Student: The site's most distinctive residue is an arginine on a strand, with glutamates and tyrosines for neighbors. It belongs to a predicted acetyltransferase from Eubacteriales, possibly one domain of the protein.

The target sequence is: MIKLEQLSIKDDYKVYEMLQRIGSCENEFKNTAHGISYEEYLEWLKIQDDWSRGENLPKDYVPQTIFWLFDDDVPVGFGKIRHRLTNYSREIGGNIGYAIDPYYRGKGYATKLLALLIDKAKELKVNEILLSVEKYNPASKNVIEKNGGKMISENEYRWYFSFD

The starting design, a 77-residue minibinder, is: QHAVNVAKVRRAARPLVDEADRLLKRNGGKLTLKEAGLLHRAGIKQYYENPELDTVSLEEFKRIFRAEIDRVAARYQ

Co-folded model of the target and the binder:
Amino acid sequence: MIKLEQLSIKDDYKVYEMLQRIGSCENEFKNTAHGISYEEYLEWLKIQDDWSRGENLPKDYVPQTIFWLFDDDVPVGFGKIRHRLTNYSREIGGNIGYAIDPYYRGKGYATKLLALLIDKAKELKVNEILLSVEKYNPASKNVIEKNGGKMISENEYRWYFSFD
Amino acid sequence: QHAVNVAKVRRAARPLVDEADRLLKRNGGKLTLKEAGLLHRAGIKQYYENPELDTVSLEEFKRIFRAEIDRVAARYQ
Repeated sequence: MIKLEQLSIKDDYKVYEMLQRIGSCENEFKNTAHGISYEEYLEWLKIQDDWSRGENLPKDYVPQTIFWLFDDDVPVGFGKIRHRLTNYSREIGGNIGYAIDPYYRGKGYATKLLALLIDKAKELKVNEILLSVEKYNPASKNVIEKNGGKMISENEYRWYFSFD
Repeated sequence: QHAVNVAKVRRAARPLVDEADRLLKRNGGKLTLKEAGLLHRAGIKQYYENPELDTVSLEEFKRIFRAEIDRVAARYQ
């Protein structure tokens, strides 16, 4: 059964291992848990949990929530929803990012993950959903289009997609 | 006001234009799409982090920054 689970301070070692396999920045999506120790990961969970409630945010950050994609009990990817767009995120990255564990790529998980993240963004009352895609990564464009994303603009480096 | 804005952007973007020059030299006169996209991302980051650029519109910044990269690239033609 494929489902999203919101990041929790009780998340276990399986999630930590997935985060080590996902690179530190893939398709403009940062994984700030990549390369940290397990002890640092436990603190990282507390920090991310705070940010999901808008607590202890760094300057100019907006509230943001991380979700794990599970296939049964196996974490296969994750995503992040920024609760509002900023001037920077309108240019770079948008307000939804996601990545799939390298072990589970090429199996349709990215399309499912994005579908579930869009639903969560609506539940969070995010009123404008914008994604940007680097043109050198055409697979990400296909994932967005399969989910009903509409291209609203582009420049020579990126396409920009909206979900209404 | 244009010449003032060009000077501001040149100053703020100098490290990125220097990186573009290094990549162009290493690559024999070309940037890959990935390299160009990463420079653009770094430029946007610099634009929002640098108060000197608060008086320059994002669109004018993008034009001037791109023109600076193109000028350096012309050395390899």

Tutor: That arginine is the target's Arg158, and the binder meets the site with its second and third helices. All structures and binding outcomes here are computed rather than measured.

Student: The first trial is Leu33→Asp. In the binder's second helix, this leucine rests against the target's Lys135 and Tyr136.

Tutor: It is predicted to diminish binding sharply, and no reliable bound arrangement emerges. A short, charged side chain probably cannot replace leucine's nonpolar contact with that loop.

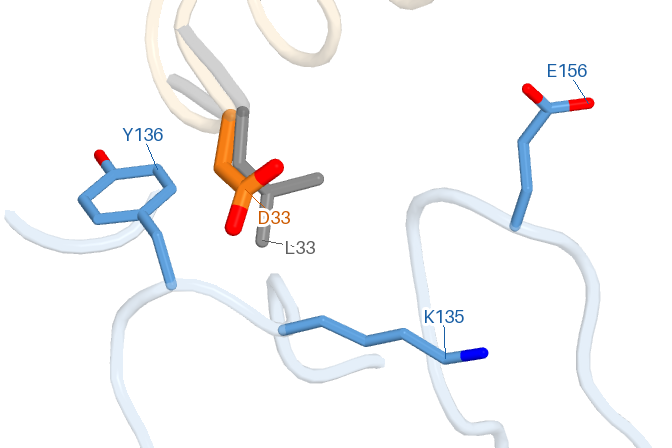
Leu33→Asp is overlaid on the earlier pose near Lys135, Tyr136 and Glu156, with the old side chain gray, the new one orange and target residues blue. Dashes in these pictures mark polar contacts in a single prediction; the text follows the consensus of the predictions, so the two can differ.

Student: What about Arg41→Asp, further along that helix? The arginine lies against the target's Glu28 and Ile92.

Tutor: Predicted binding is improved, making this the current lead. Asp41 still touches Ile92 and forms a salt bridge with Arg158, which loses its hydrogen bonds to the binder's Gly37 and His40. The charge pairing seems to outweigh both that loss and the like charges of the target's nearby Glu28 and Glu134.

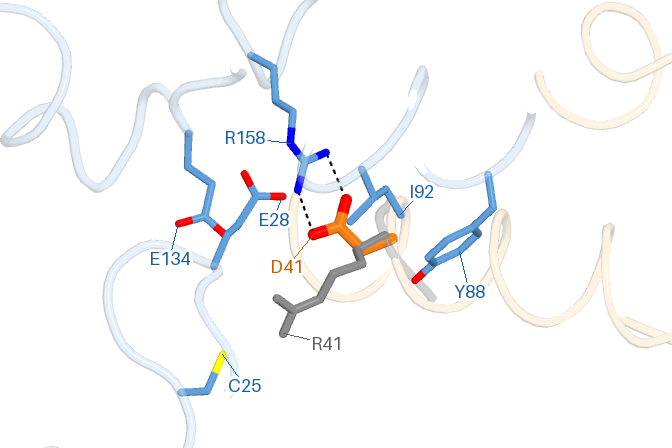
Arg41→Asp is shown with the target's Glu28, Ile92, Glu134 and Arg158.

Student: In the third helix, Leu58 contacts the target's Glu91. How does Leu58→Asn fare?

Tutor: It is a much poorer predicted binder. The model cannot place it with confidence, so there are no contacts to explain why.

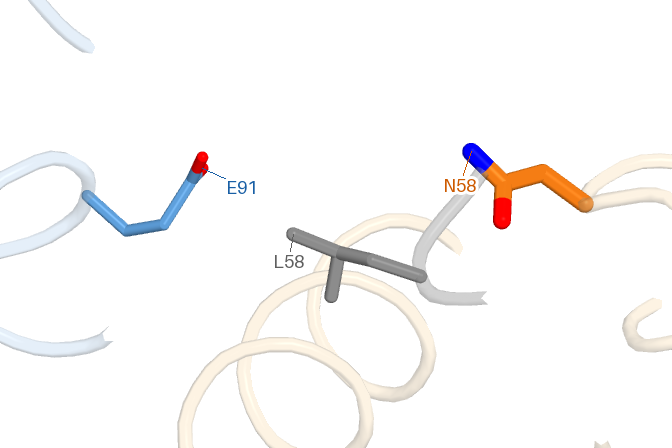
Leu58→Asn is overlaid on the earlier pose beside the target's Glu91.

Student: And Tyr48→Asp? This second-helix tyrosine leans on Asn87 and Tyr88 in a target helix.

Tutor: That is computed to be strongly unfavorable. Asp48 reaches only Tyr88, and the binder's Glu59 ends up near the target's Glu91. Lost aromatic surface and charge repulsion may both contribute.

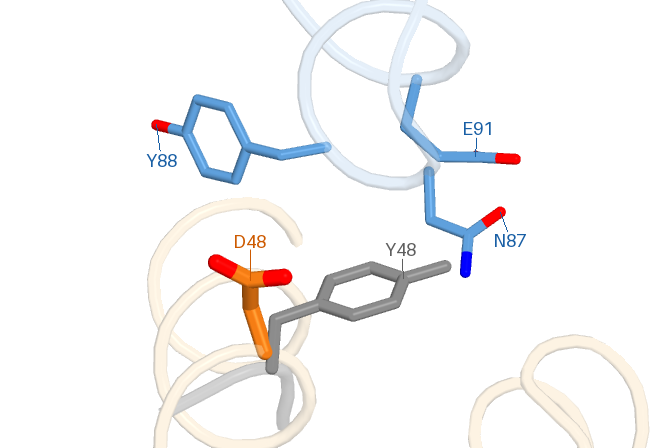
Tyr48→Asp is shown with the target's Asn87, Tyr88 and Glu91.

Student: Next is Lys34→Gln/Ala36→Tyr. These second-helix residues touch the target's Tyr136 and Tyr157, respectively.

Tutor: Predicted binding is greatly reduced. Both contacts persist, and the binder's Arg66 even gains a hydrogen bond to Tyr157. The contacts don't explain the loss, and neither substitution can be singled out.

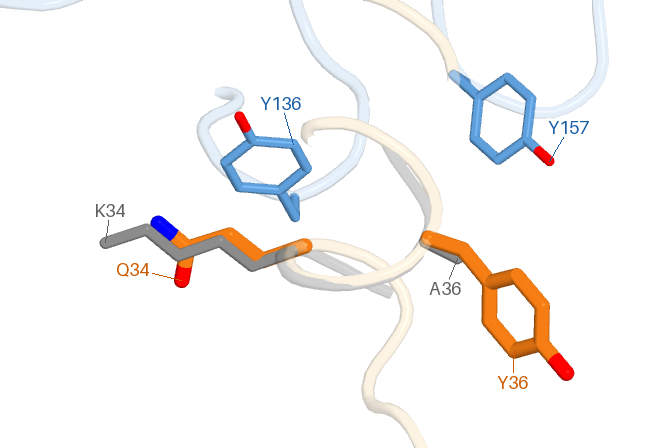
Lys34→Gln/Ala36→Tyr is shown with the target's Tyr136 and Tyr157.

Student: What if Lys34→Tyr alone replaces the lysine resting on Tyr136?

Tutor: This is also a far poorer predicted binder, although Tyr34 still meets Tyr136. Lysine's charge or flexibility may matter, since both variants lacking it fall behind.

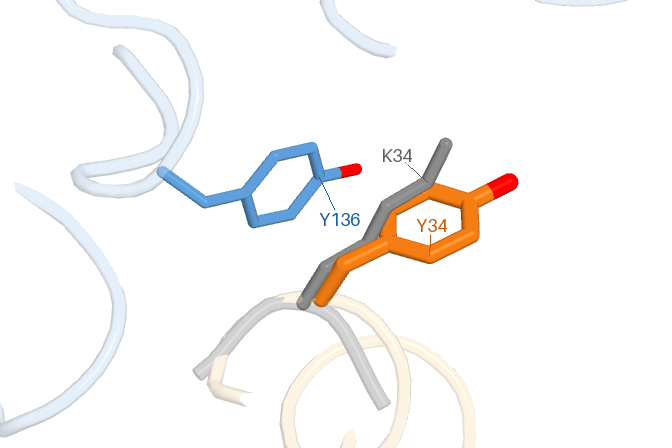
Lys34→Tyr is shown beside the target's Tyr136.

Student: In the current lead, Gly37 only grazes the target's Tyr157. What does Gly37→Ser do?

Tutor: It is predicted to boost binding and is carried forward. Ser37 nestles against both Tyr136 and Tyr157, plausibly filling a small space that glycine leaves empty.

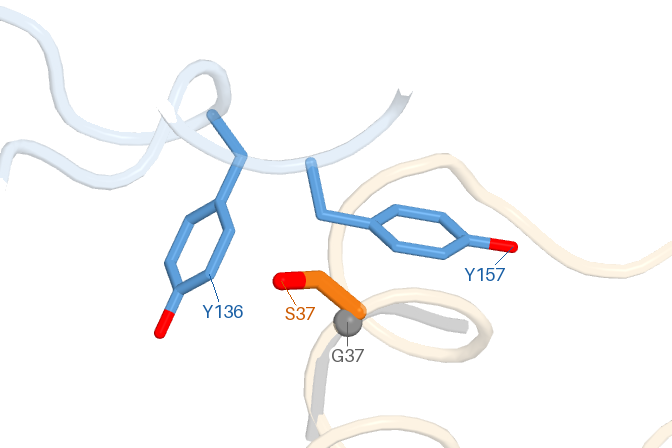
Gly37→Ser is shown with the target's Tyr136 and Tyr157.

Student: Consider Gly43→Ala/Val72→Ala, in the second and third helices. Neither residue has a lasting contact with the target.

Tutor: Predicted binding is essentially unchanged, so the current lead stands. The alanines make no lasting contact either, which may be why.

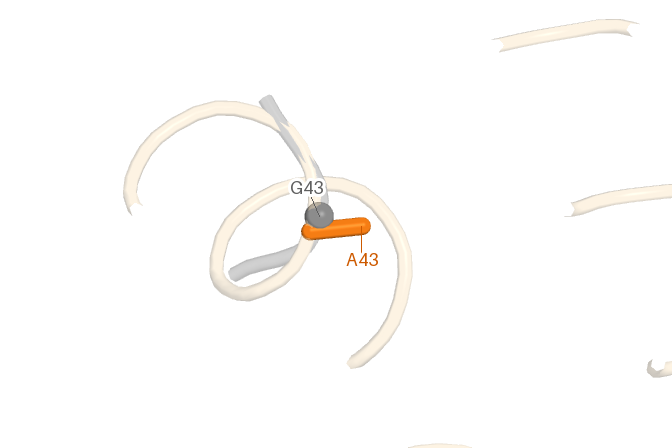
Gly43→Ala is shown, with no target residue close enough to draw.

Student: And Leu38→Ile, where the second-helix leucine just brushes the target's Tyr136?

Tutor: It is computed to be about neutral and is not kept. Isoleucine brushes Tyr136 too, as one might expect from a similar size and chemistry.

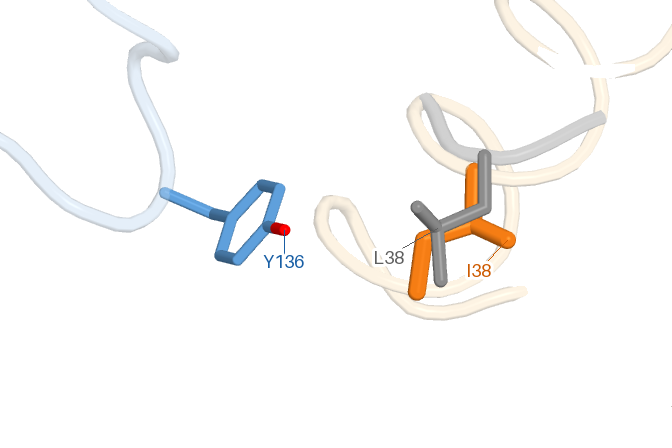
Leu38→Ile is shown near the target's Tyr136.

Student: Now comes Leu58→Asn/Val72→Ala. Leu58 lies against Glu91, while Val72 has no regular partner on the target.

Tutor: This is a better predicted binder and becomes the current lead. Asn58 hydrogen-bonds to Glu91, and the binder's Tyr48 now touches that glutamate and hydrogen-bonds to it too. Such donors should suit a carboxylate. Yet Leu58→Asn alone fares badly in the earlier design, which lacks Ser37 and Ala72, so its value appears to depend on context and it cannot take sole credit.

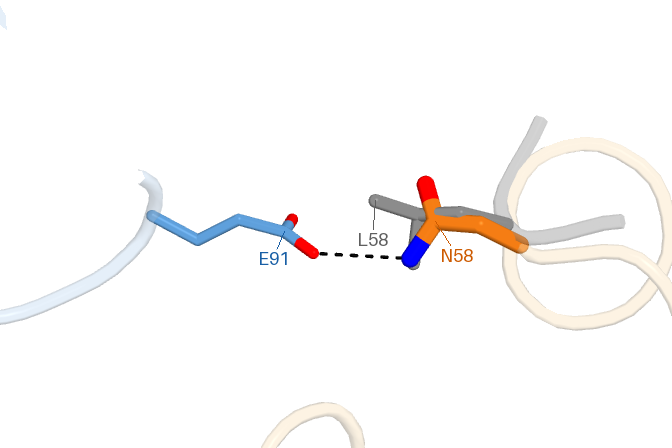
Leu58→Asn is shown beside the target's Glu91.

Student: What about Leu38→Tyr, at that position on the fringe of Tyr136?

Tutor: Predicted binding is severely reduced, with no dependable model of the complex. Since isoleucine is tolerated, the larger ring may simply not fit.

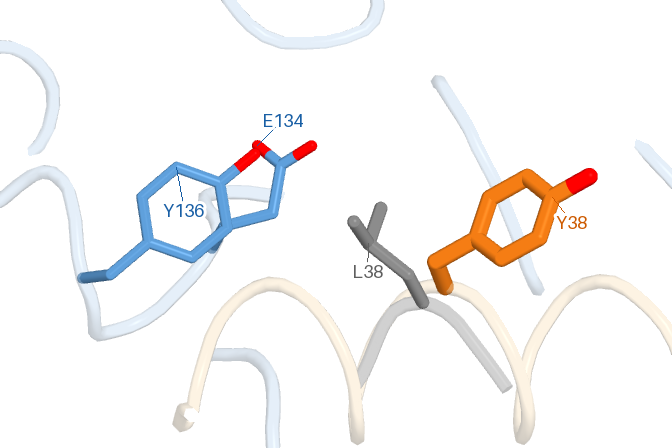
Leu38→Tyr is shown with the target's Glu134 and Tyr136.

Student: Take Ile44→Val/Lys62→Arg. Ile44, in the second helix, sits against the target's Tyr88, Glu91 and Ile92. Lys62, in the third, forms a salt bridge with Glu91.

Tutor: The pair is computed to be unfavorable, though both residues keep the same partners. Valine may fill the space less well, or arginine may pair less neatly, but this trial cannot separate the two.

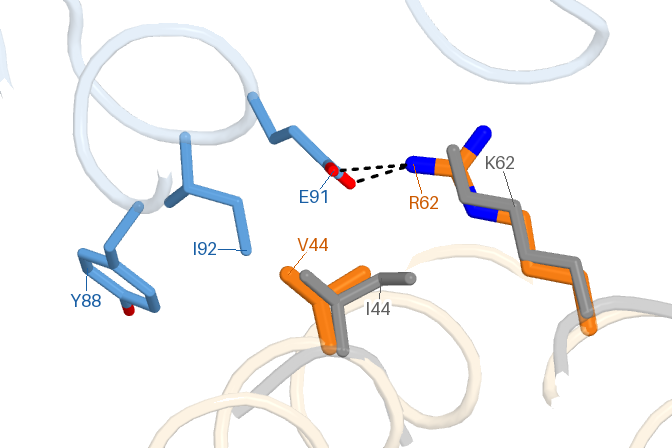
Ile44→Val/Lys62→Arg is shown with the target's Tyr88, Glu91 and Ile92.

Student: How about Ser37→Gly/Asp41→Ser? Ser37 contacts Tyr136 and Tyr157, while Asp41 touches Ile92 and pairs with Arg158, close to Glu28 and Glu134.

Tutor: It is predicted to diminish binding greatly. Ser41 hydrogen-bonds to Glu28 and Arg158, and both His40 and the Gly37 backbone bond to Arg158 again. The binder's Lys45 also approaches the like-charged Lys30 of the target. The added hydrogen bonds apparently cannot make up for losing the salt bridge and the tyrosine contacts together.

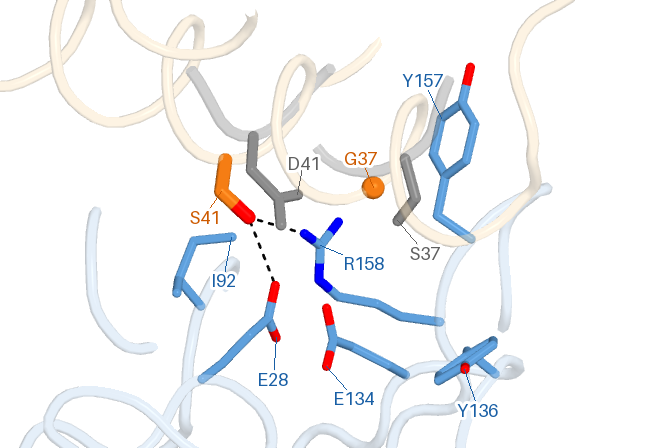
Ser37→Gly/Asp41→Ser is shown with the target's Glu28, Tyr136, Tyr157 and Arg158.

Student: His40, in the second helix, lies against the target's Tyr157. What happens with His40→Leu?

Tutor: The result is a much poorer predicted binder. Leu40 still touches Tyr157, so the contacts offer no clear reason. Histidine's flat, polar ring may suit this spot better.

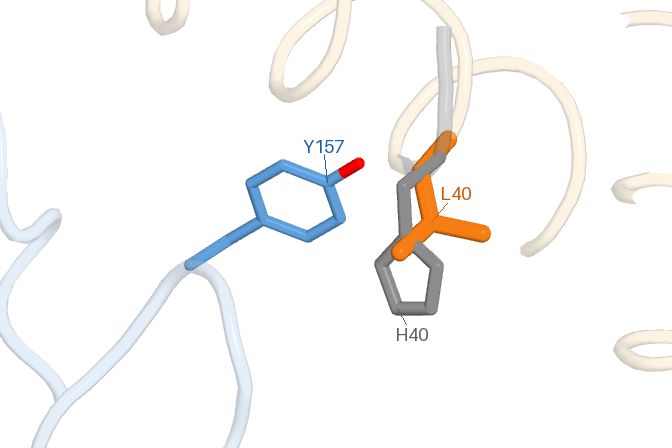
His40→Leu is shown beside the target's Tyr157.

Student: And Ser37→Tyr, replacing the serine that meets Tyr136 and Tyr157?

Tutor: That is computed to be highly unfavorable. Tyr37 touches the target's Glu134, Tyr136, Tyr157 and Arg158, and hydrogen-bonds to Arg158 and the Tyr157 backbone. However, the binder's Leu33 loses Lys135 and Tyr157, and Ala36 loses Tyr157. The ring probably props the helix away, so gains at one residue cost its neighbors their contacts.

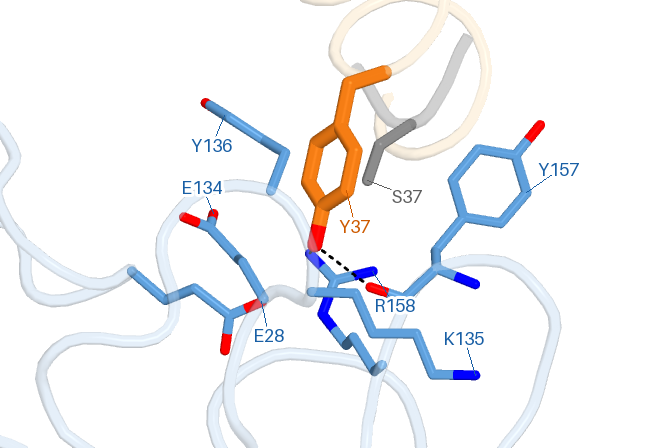
Ser37→Tyr is shown with the target's Glu134, Lys135, Tyr136, Tyr157 and Arg158.

Student: What does Lys62→Thr do, given the lysine's salt bridge with Glu91?

Tutor: Predicted binding is reduced. Thr62 has no lasting target contact, presumably because it lacks both the reach and the charge to engage Glu91.

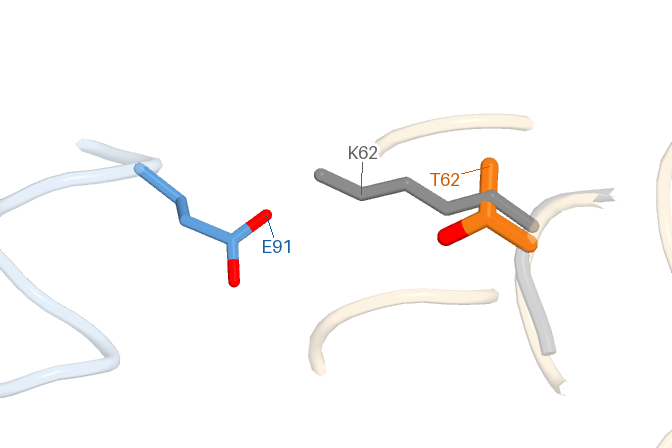
Lys62→Thr is shown near the target's Glu91.

Student: Which design comes out best overall?

Tutor: The one carrying Gly37→Ser/Arg41→Asp/Leu58→Asn/Val72→Ala. It is a far better predicted binder than the start, and its interface is modelled with confidence.

Its sequence is: QHAVNVAKVRRAARPLVDEADRLLKRNGGKLTLKEASLLHDAGIKQYYENPELDTVSNEEFKRIFRAEIDRAAARYQ

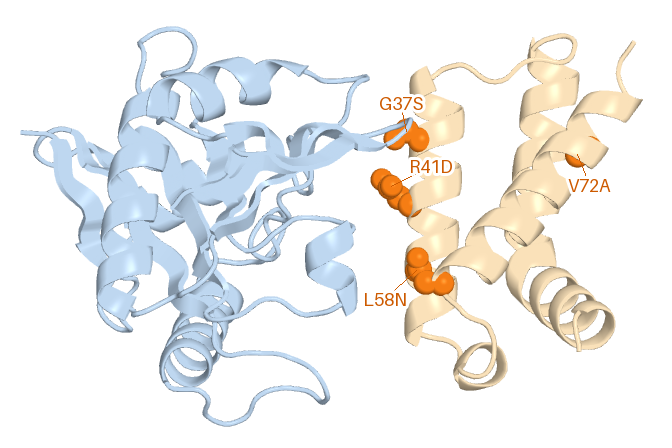
The final complex is shown with the target pale blue, the binder pale orange and the side chains that differ from the start as orange spheres.

Student: So what does this target want from a binder?

Tutor: Against the target's Tyr136 and Tyr157, the predictions favor nonpolar Leu33, Lys34, the ring of His40 and a small serine at 37, with Ala36 alongside. Opposite Arg158, they favor aspartate at 41 despite the acidic neighbors.

Along the target's helix, they favor keeping Ile44 and aromatic Tyr48. Glu91 is met by the positive charge of Lys62 and by hydrogen bonds from Tyr48 and Asn58, though that asparagine suits only the later design. The binder's Arg66 pairs with the target's Glu156, but no trial tests it.

The predictions argue against aspartate at 33 or 48, tyrosine at 34, 37 or 38, leucine at 40 and a short, neutral residue at 62. They also discourage adding contacts at one position at the expense of the fit around it.